The target is amicyanin from Rhodanobacter: MKKTMTLPNIRRYGMSCMTACLWLLSATFSVQASTPTQGVDISKMAFRPGDMTVKPGTKVTWTNRDQIPHTVTSKDKGGVLTSQGLDTGDSYSYTFTQPGDYVYFCTVHPFMIGVVHVRK

The starting antibody Fv, with heavy and light chains each numbered sequentially: VH: QVQLVQSGGGLVQPGGSLRVSCAASGFTLDDYVMDWVRQAPGKGFEWVGRSISYDDESTTEYAASVRGRFTISRHTSEDLLYLELNTVKTEDTAVYFCARGSFYNFGKDYPPNYSGIWGQGTMVTVSS VL: DIQMTQSPSSVSASVGDRVIITCRASQGIVYLLAWYQQKPGRAPRLLIYDADNLQSGVPSRFSGRGSGTEFTLTINSLQPEDFATYYCQQYLRTPWTFGGGTKVEIK

The two are predicted to dock like this:
Amino acid sequence: MKKTMTLPNIRRYGMSCMTACLWLLSATFSVQASTPTQGVDISKMAFRPGDMTVKPGTKVTWTNRDQIPHTVTSKDKGGVLTSQGLDTGDSYSYTFTQPGDYVYFCTVHPFMIGVVHVRK
Amino acid sequence: QVQLVQSGGGLVQPGGSLRVSCAASGFTLDDYVMDWVRQAPGKGFEWVGRSISYDDESTTEYAASVRGRFTISRHTSEDLLYLELNTVKTEDTAVYFCARGSFYNFGKDYPPNYSGIWGQGTMVTVSS
Amino acid sequence: DIQMTQSPSSVSASVGDRVIITCRASQGIVYLLAWYQQKPGRAPRLLIYDADNLQSGVPSRFSGRGSGTEFTLTINSLQPEDFATYYCQQYLRTPWTFGGGTKVEIK
């Protein structure tokens, strides 16, 4: 593949310097910090893992691998986990910022229980 | 009004088979997870297994001590739960209880895991 | 599997006494613990669910406390009908596991 870069007018110090600075600034602006992440599979009528410990700031993602719908819903009234119905392949995420124990269940299959422990 | 009435049980020789039955009254069996729990004479409780019924299918889970030897099944139109004990051992001697676990349907509220509805117990004695 | 350790194994007490029974889980179960009462030849009776909620029809002299791995059942002012064996049970994950029991006997 023949690619020819023509830089006849950019070889002047003023133009080359501004072009190089713009290139470097563009490269530096693409850096982003990633959020810690953990996954839970919903399969065979269970949360897998059903018991996990994460640090504050961790994003947890539940993915339904079953052929039937599920939810991720806090057991305690007013709790923070409130997914919609999750069809096969659907995901629900929540980022835990406050330490504590978060018991949740599936509203479709309430015998399905899970826990996220948030510890420093 | 809500109750579980058990029948069956008795004496069986090692290697033999026996069936224990549990009849639901005052509720629909198919709406609930059902458990079998046993208590050897003078001992505490050991969970045996559970039956989960969903739509026209069911799944079961067994304790390691009975897996492959015991079978839990339902006759849902009659509100009956069965425990079939096969290839029994002397260690299977116990009072067997059926218990109503969590209900499951498309309700929004968290159902009680504390219903506390137990059958009266059925003695199974495995002896030569 | 989650192991449940219960103590004491027995207690001798008089009517009117306060009795405290302790249950320890081998790993955290948050509050997913029940207490049962059992009399000889009978099915267990549910007393407490979710560690500290009194089952309907159970006298208020029974109470539960705890979370995580340490739980207690308290009987305030023991009555003649309270002489029985008491069991804890976890229900976070199968297999359901029970404490070894605490026999409350008349002194």

All structures and binding outcomes here are computed, not measured.

Problem. The starting design is the first reference. A mutant has leucine in place of heavy Tyr104, which grazes target Val108, His109 and Pro110, and arginine in place of heavy Tyr110, which rests against target Lys75 and Phe105. Is predicted binding increased, decreased or unchanged?

Solution. Decreased, and the mutant has no reliable pose. Arginine may bring an unwelcome positive charge near target Lys75, though the leucine could also contribute.

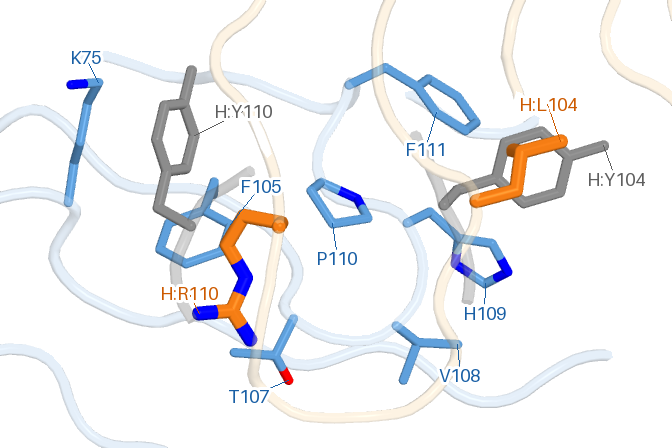
Heavy Arg110 and Leu104 on the reference pose near target Lys75, Phe105 and Pro110, with old side chains gray, new ones orange and target residues blue. In every panel, a dashed line is a polar contact in that particular model; a bond that most other predictions lack is treated as absent in the text.

Problem. Take serine in place of light Asp50, which forms a salt bridge with target Lys75, and phenylalanine in place of light Tyr91, which brushes target Ile113. True or false: the mutant is predicted to bind less well than the reference.

Solution. True, by a wide margin, and its placement is uncertain. Serine cannot balance the lysine's charge, making the lost salt bridge the likelier cause.

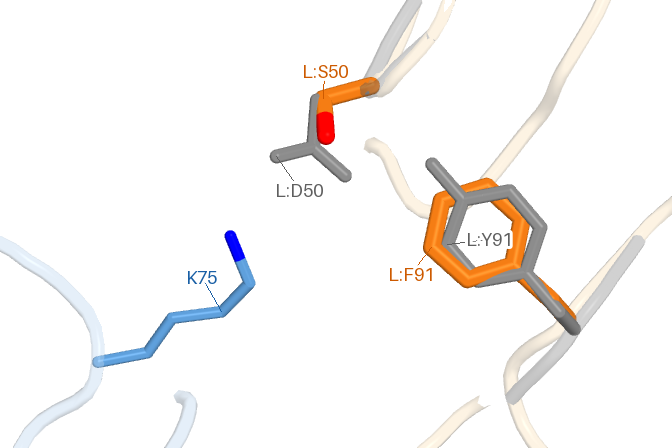
Light Ser50 and Phe91 on the reference pose, with target Lys75.

Problem. Light Tyr31 lies against target Lys75, Asp76 and Val103 and hydrogen-bonds to Asp76. Light Leu32 skims target Lys75, Val103 and Ile113. Which way do aspartate in place of Tyr31 and threonine in place of Leu32 push predicted binding?

Solution. Sharply downward, with no dependable pose. Both shed nonpolar surface, and the aspartate may repel target Asp76.

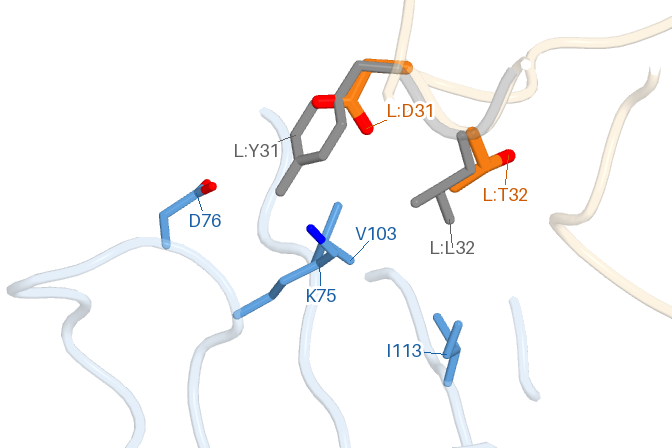
Light Asp31 and Thr32 on the reference pose, beside target Lys75, Asp76, Val103 and Ile113.

Problem. Consider phenylalanine in place of heavy Asn105, which has no stable contact, and valine in place of heavy Phe106, which leans on target Val108. Classify predicted binding as increased, decreased or unchanged.

Solution. Essentially unchanged. Heavy Phe105 makes a backbone hydrogen bond with target Val108, heavy Val106 only brushes target Thr107, and heavy Tyr54 leaves target His109. Gains and losses may cancel.

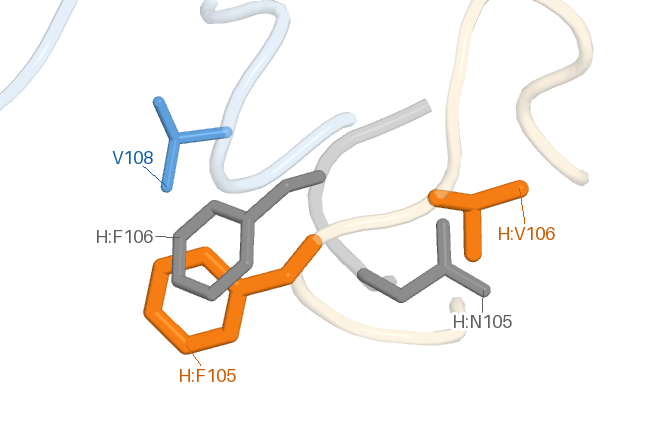
Heavy Val106 and Phe105 near target Val108.

Problem. This mutant has histidine in place of heavy Gly107, which lacks a lasting contact, and valine in place of heavy Pro111, which sits on target Pro110. True or false: predicted binding falls short of the reference.

Solution. False; it is about equal. Heavy His107 hydrogen-bonds to target Thr107, backbone to backbone, while light Tyr31 stops packing against target Asp76. Valine keeps the contact with target Pro110, so another small nonpolar residue apparently serves.

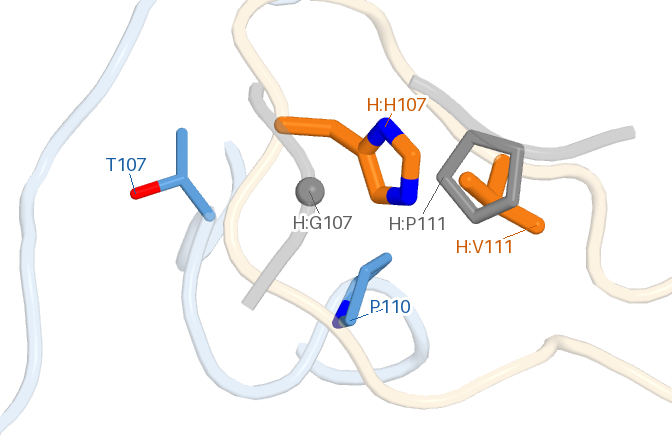
Heavy Val111 and His107 with target Thr107 and Pro110.

Problem. Where does predicted binding go with histidine in place of heavy Tyr104, at the edge of target Val108, His109 and Pro110, and valine in place of heavy Phe106, against target Val108?

Solution. Nowhere much. The histidine grazes target Val108 and the valine holds no contact. Neither original ring seems essential in this pose.

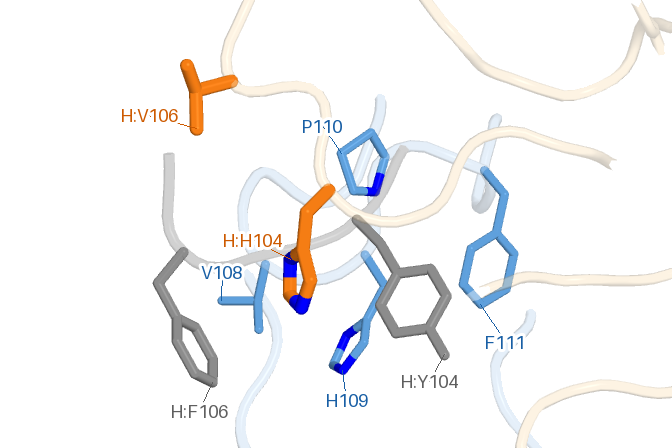
Heavy His104 and Val106 near target Val108, His109, Pro110 and Phe111.

Problem. Take aspartate in place of heavy Lys108, which has no regular partner, and glycine in place of heavy Tyr110, which covers target Lys75 and Phe105. Does predicted binding increase, decrease or stay unchanged?

Solution. It increases, and this mutant becomes the reference. Both new residues skim target Phe105, the glycine also Lys75 and Pro110. Heavy Pro111 gains packing on target Phe105, Phe111 and Ile113, although heavy Tyr54 leaves target Ile68 and His109. Removing the ring may let the CDR-H3 loop settle closer, and the charge reversal may suit target Lys75.

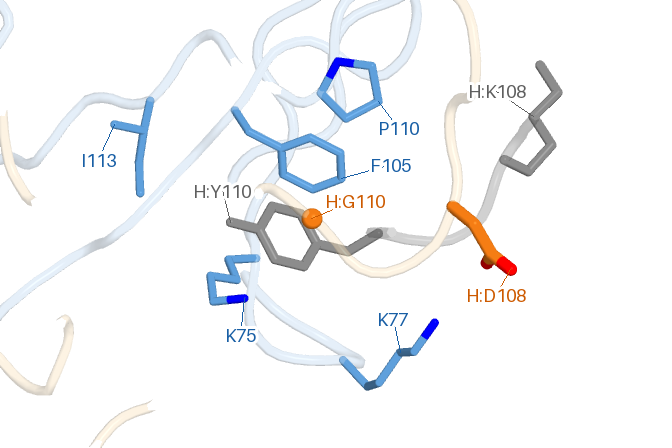
Heavy Gly110 and Asp108 near target Lys75, Lys77, Phe105, Pro110 and Ile113.

Problem. Try threonine in place of heavy Asp108, which brushes target Phe105, and serine in place of light Tyr31, which touches target Lys75, Asp76 and Val103. True or false: the mutant is expected to bind less well than the reference.

Solution. True. Threonine still brushes target Phe105, but serine holds no contact, and heavy Pro111 loses target Phe111. Serine keeps a hydroxyl yet is probably too short for tyrosine's hydrogen bond to target Asp76.

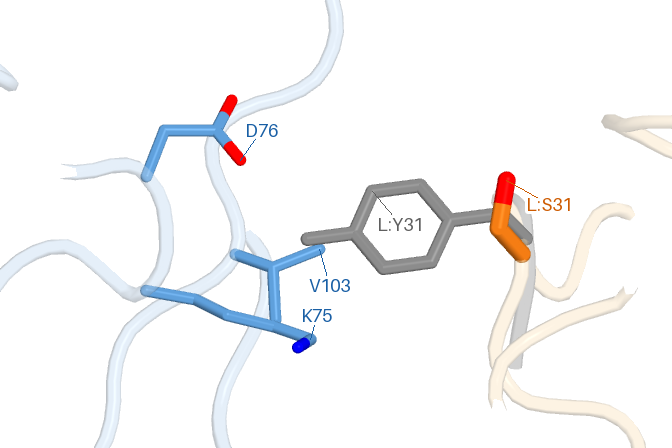
Light Ser31 with target Lys75, Asp76 and Val103.

Problem. At the same sites, with the same neighbors, put leucine in place of heavy Asp108 and tryptophan in place of light Tyr31. In which direction does predicted binding move?

Solution. Far downward, and no pose can be trusted. Tryptophan is bulkier and lacks the hydroxyl, so an aromatic ring alone may not suffice. The loss of charge at heavy 108 could also matter.

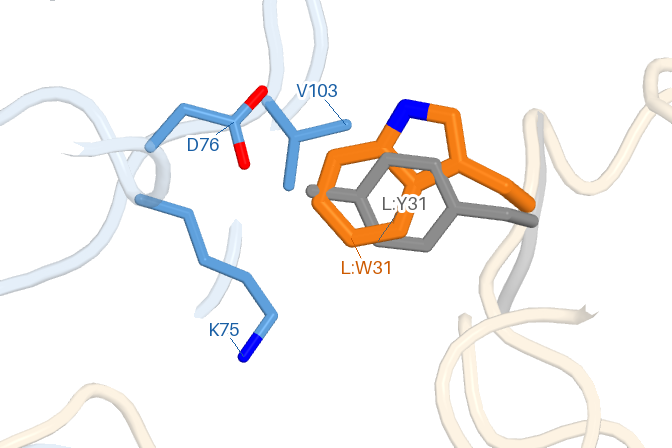
Light Trp31 on the reference pose, by target Lys75, Asp76 and Val103.

Problem. Combine tyrosine in place of heavy Thr59, which grazes target Met45, with alanine in place of light Tyr31, the hydrogen-bond partner of target Asp76. Is computed binding increased, decreased or unchanged?

Solution. Decreased. Heavy Tyr59 packs against target Lys44 and Met45, and heavy Tyr54 against target Met45, Ile68 and His109. However, heavy Tyr104 loses target His109, and the alanine holds no contact. The gains apparently cannot repay the loss of light Tyr31.

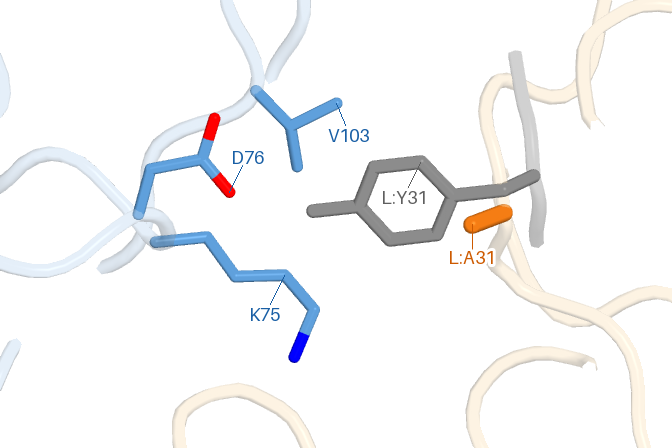
Light Ala31 with target Lys75, Asp76 and Val103.

Problem. In CDR-H2, take aspartate in place of heavy Ser53 and methionine in place of heavy Tyr54, neither of which steadily touches the target in the reference. True or false: predicted binding weakens.

Solution. False; it improves, and this mutant is the new reference. Neither new residue makes a lasting contact. Heavy Thr59 gains target Lys44, while heavy Pro111 loses target Phe111 and light Leu32 loses target Lys75. These contacts do not explain the improvement.

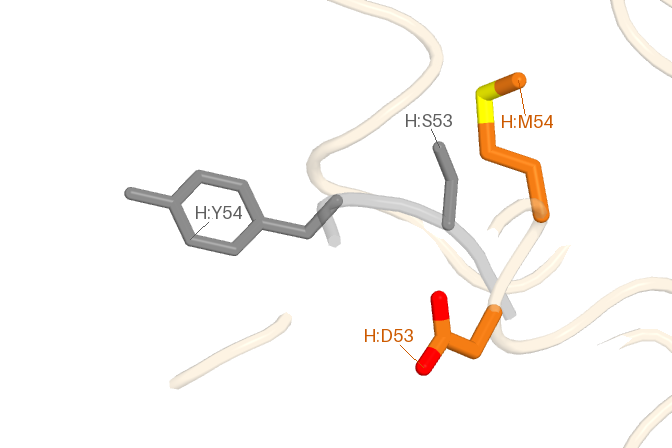
Heavy Asp53 and Met54, with no target residue near enough to draw.

Problem. Which way is predicted binding pushed by proline in place of heavy Val33, which rests on target Phe111, and leucine in place of heavy Glu57, which has no stable contact?

Solution. Upward, and both mutations join the reference. Proline stays on target Phe111, and leucine nestles among target Lys44, Met45, Asp66 and Ile68. Heavy Met54 now reaches target Phe111, and heavy Asp55 hydrogen-bonds to target His109. Leucine plausibly suits the nonpolar Met45 and Ile68 and removes a negative charge near Asp66, though proline may share the credit.

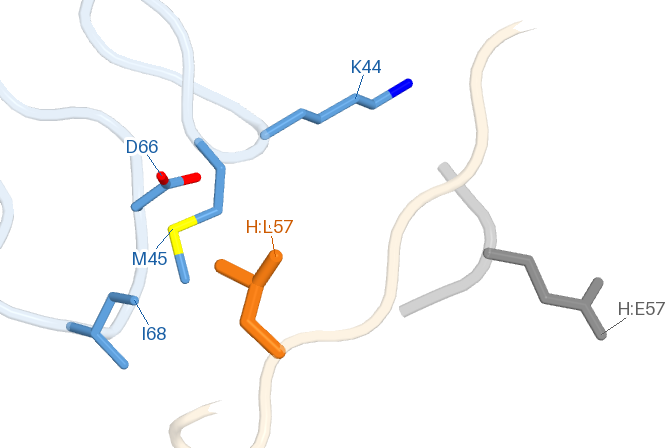
Heavy Leu57 among target Lys44, Met45, Asp66 and Ile68, with the old binder laid onto the new pose.

Problem. Take valine in place of heavy Phe106, now without a steady contact, and histidine in place of light Asp50, the salt-bridge partner of target Lys75. Classify predicted binding as increased, decreased or unchanged.

Solution. Greatly decreased, with no reliable pose. This valine was tolerated in earlier mutants, so suspicion falls on histidine, which offers the lysine no negative charge.

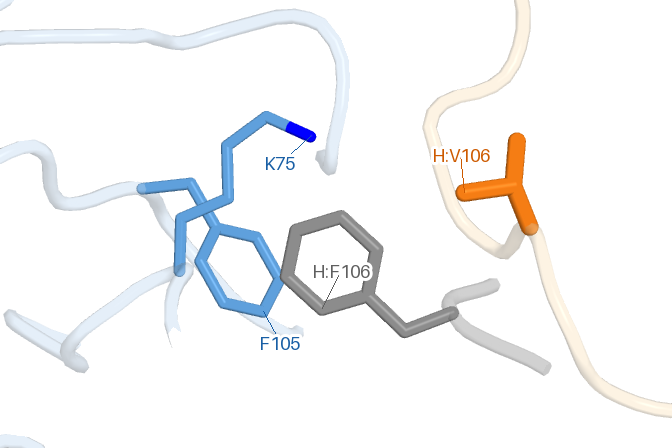
Heavy Val106 on the reference pose, near target Lys75 and Phe105.

Problem. Consider alanine in place of heavy Phe103, which presses on target Pro110 and Phe111, and threonine in place of light Tyr91, which now has no regular partner. True or false: the mutant is predicted to trail the reference.

Solution. False; it does better and becomes the reference. Neither new residue holds a contact, but heavy Pro112 now meets target Pro110. Smaller side chains may give CDR-H3 room to settle, though the contacts explain little.

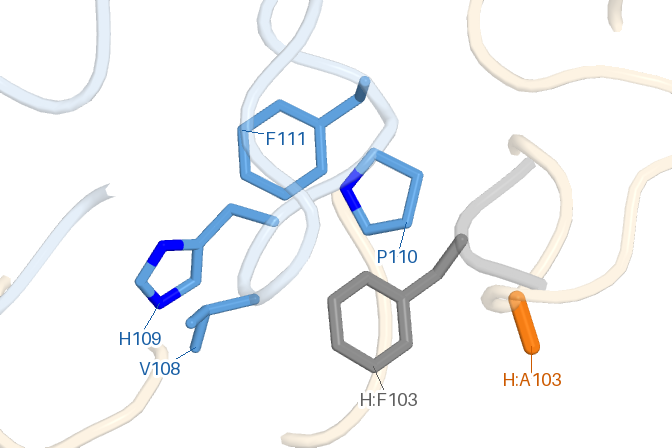
Heavy Ala103 near target Val108, His109, Pro110 and Phe111.

Problem. In which direction does modelled binding move with isoleucine in place of heavy Tyr104, now lying on target Pro110, and leucine in place of heavy Tyr114, which has no lasting contact?

Solution. It stays about level. Isoleucine packs against target His109, leucine finds no partner, and heavy Pro112 loses target Pro110. One contact seems to substitute for others.

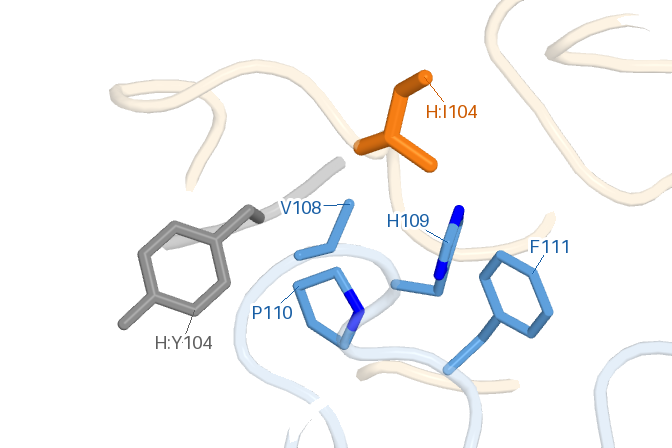
Heavy Ile104 near target Val108, His109, Pro110 and Phe111, with the old binder laid onto the new pose.

Problem. Heavy Asp55 touches target Ile68 and hydrogen-bonds to His109, while light Tyr31 engages target Asp76 and Val103. With glutamate in place of Asp55 and threonine in place of Tyr31, is predicted binding increased, decreased or unchanged?

Solution. Strongly decreased. Glutamate merely grazes target Ile68, Val108 and His109, threonine only brushes target Lys75, and light Val30 loses target Val115. Both residues' hydrogen bonds vanish, perhaps because glutamate is too long and threonine too short.

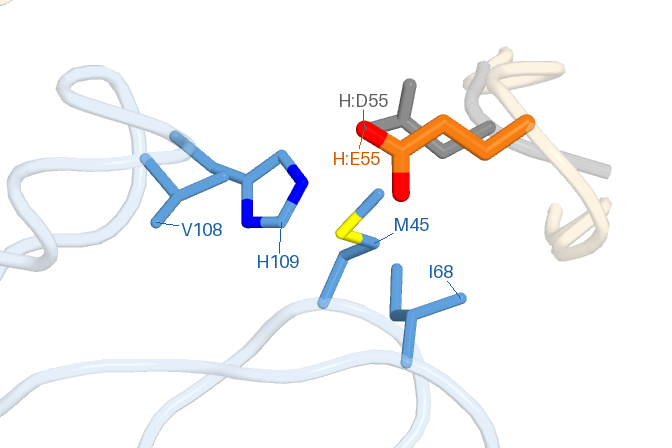
Heavy Glu55 near target Met45, Ile68, Val108 and His109.

The best design is the reference carrying heavy Pro33, Asp53, Met54, Leu57, Ala103, Asp108 and Gly110 and light Thr91. It has a confidently modelled interface and is predicted to bind far better than the start: VH: QVQLVQSGGGLVQPGGSLRVSCAASGFTLDDYPMDWVRQAPGKGFEWVGRSIDMDDLSTTEYAASVRGRFTISRHTSEDLLYLELNTVKTEDTAVYFCARGSAYNFGDDGPPNYSGIWGQGTMVTVSS VL: DIQMTQSPSSVSASVGDRVIITCRASQGIVYLLAWYQQKPGRAPRLLIYDADNLQSGVPSRFSGRGSGTEFTLTINSLQPEDFATYYCQQTLRTPWTFGGGTKVEIK

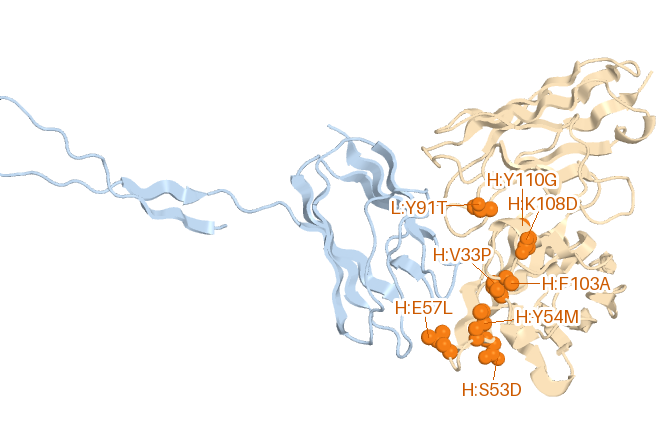
The final complex, target pale blue and binder pale orange, with side chains that differ from the start as orange spheres.

On the light chain, the predictions favor aspartate at 50, opposite target Lys75, and tyrosine at 31, spanning target Val103 and Asp76. Every mutant replacing either fares worse, although each carries a second mutation. Light Val30, Leu32 and Leu92 cover the strand surface of target Val103, Ile113 and Val115, while light Gln27 and Arg93 give target Asp51 polar partners.

On the heavy chain, they favor nonpolar Pro33, Ile52 and Met54 around target Phe111, leucine at 57 against target Met45 and Ile68, and a short aspartate at 55 for target His109. Heavy Tyr104, Phe106 and Pro112 surround target Pro110, though 104 appears tolerant, and heavy Asn113 hydrogen-bonds to the backbone of target Phe111.

With the caution that mutations come in pairs, the predictions favor small residues at heavy 103 and 110 and light 91. They argue against positive charge at heavy 110, a longer acid at heavy 55, and giving up light Tyr31 or Asp50 for packing elsewhere.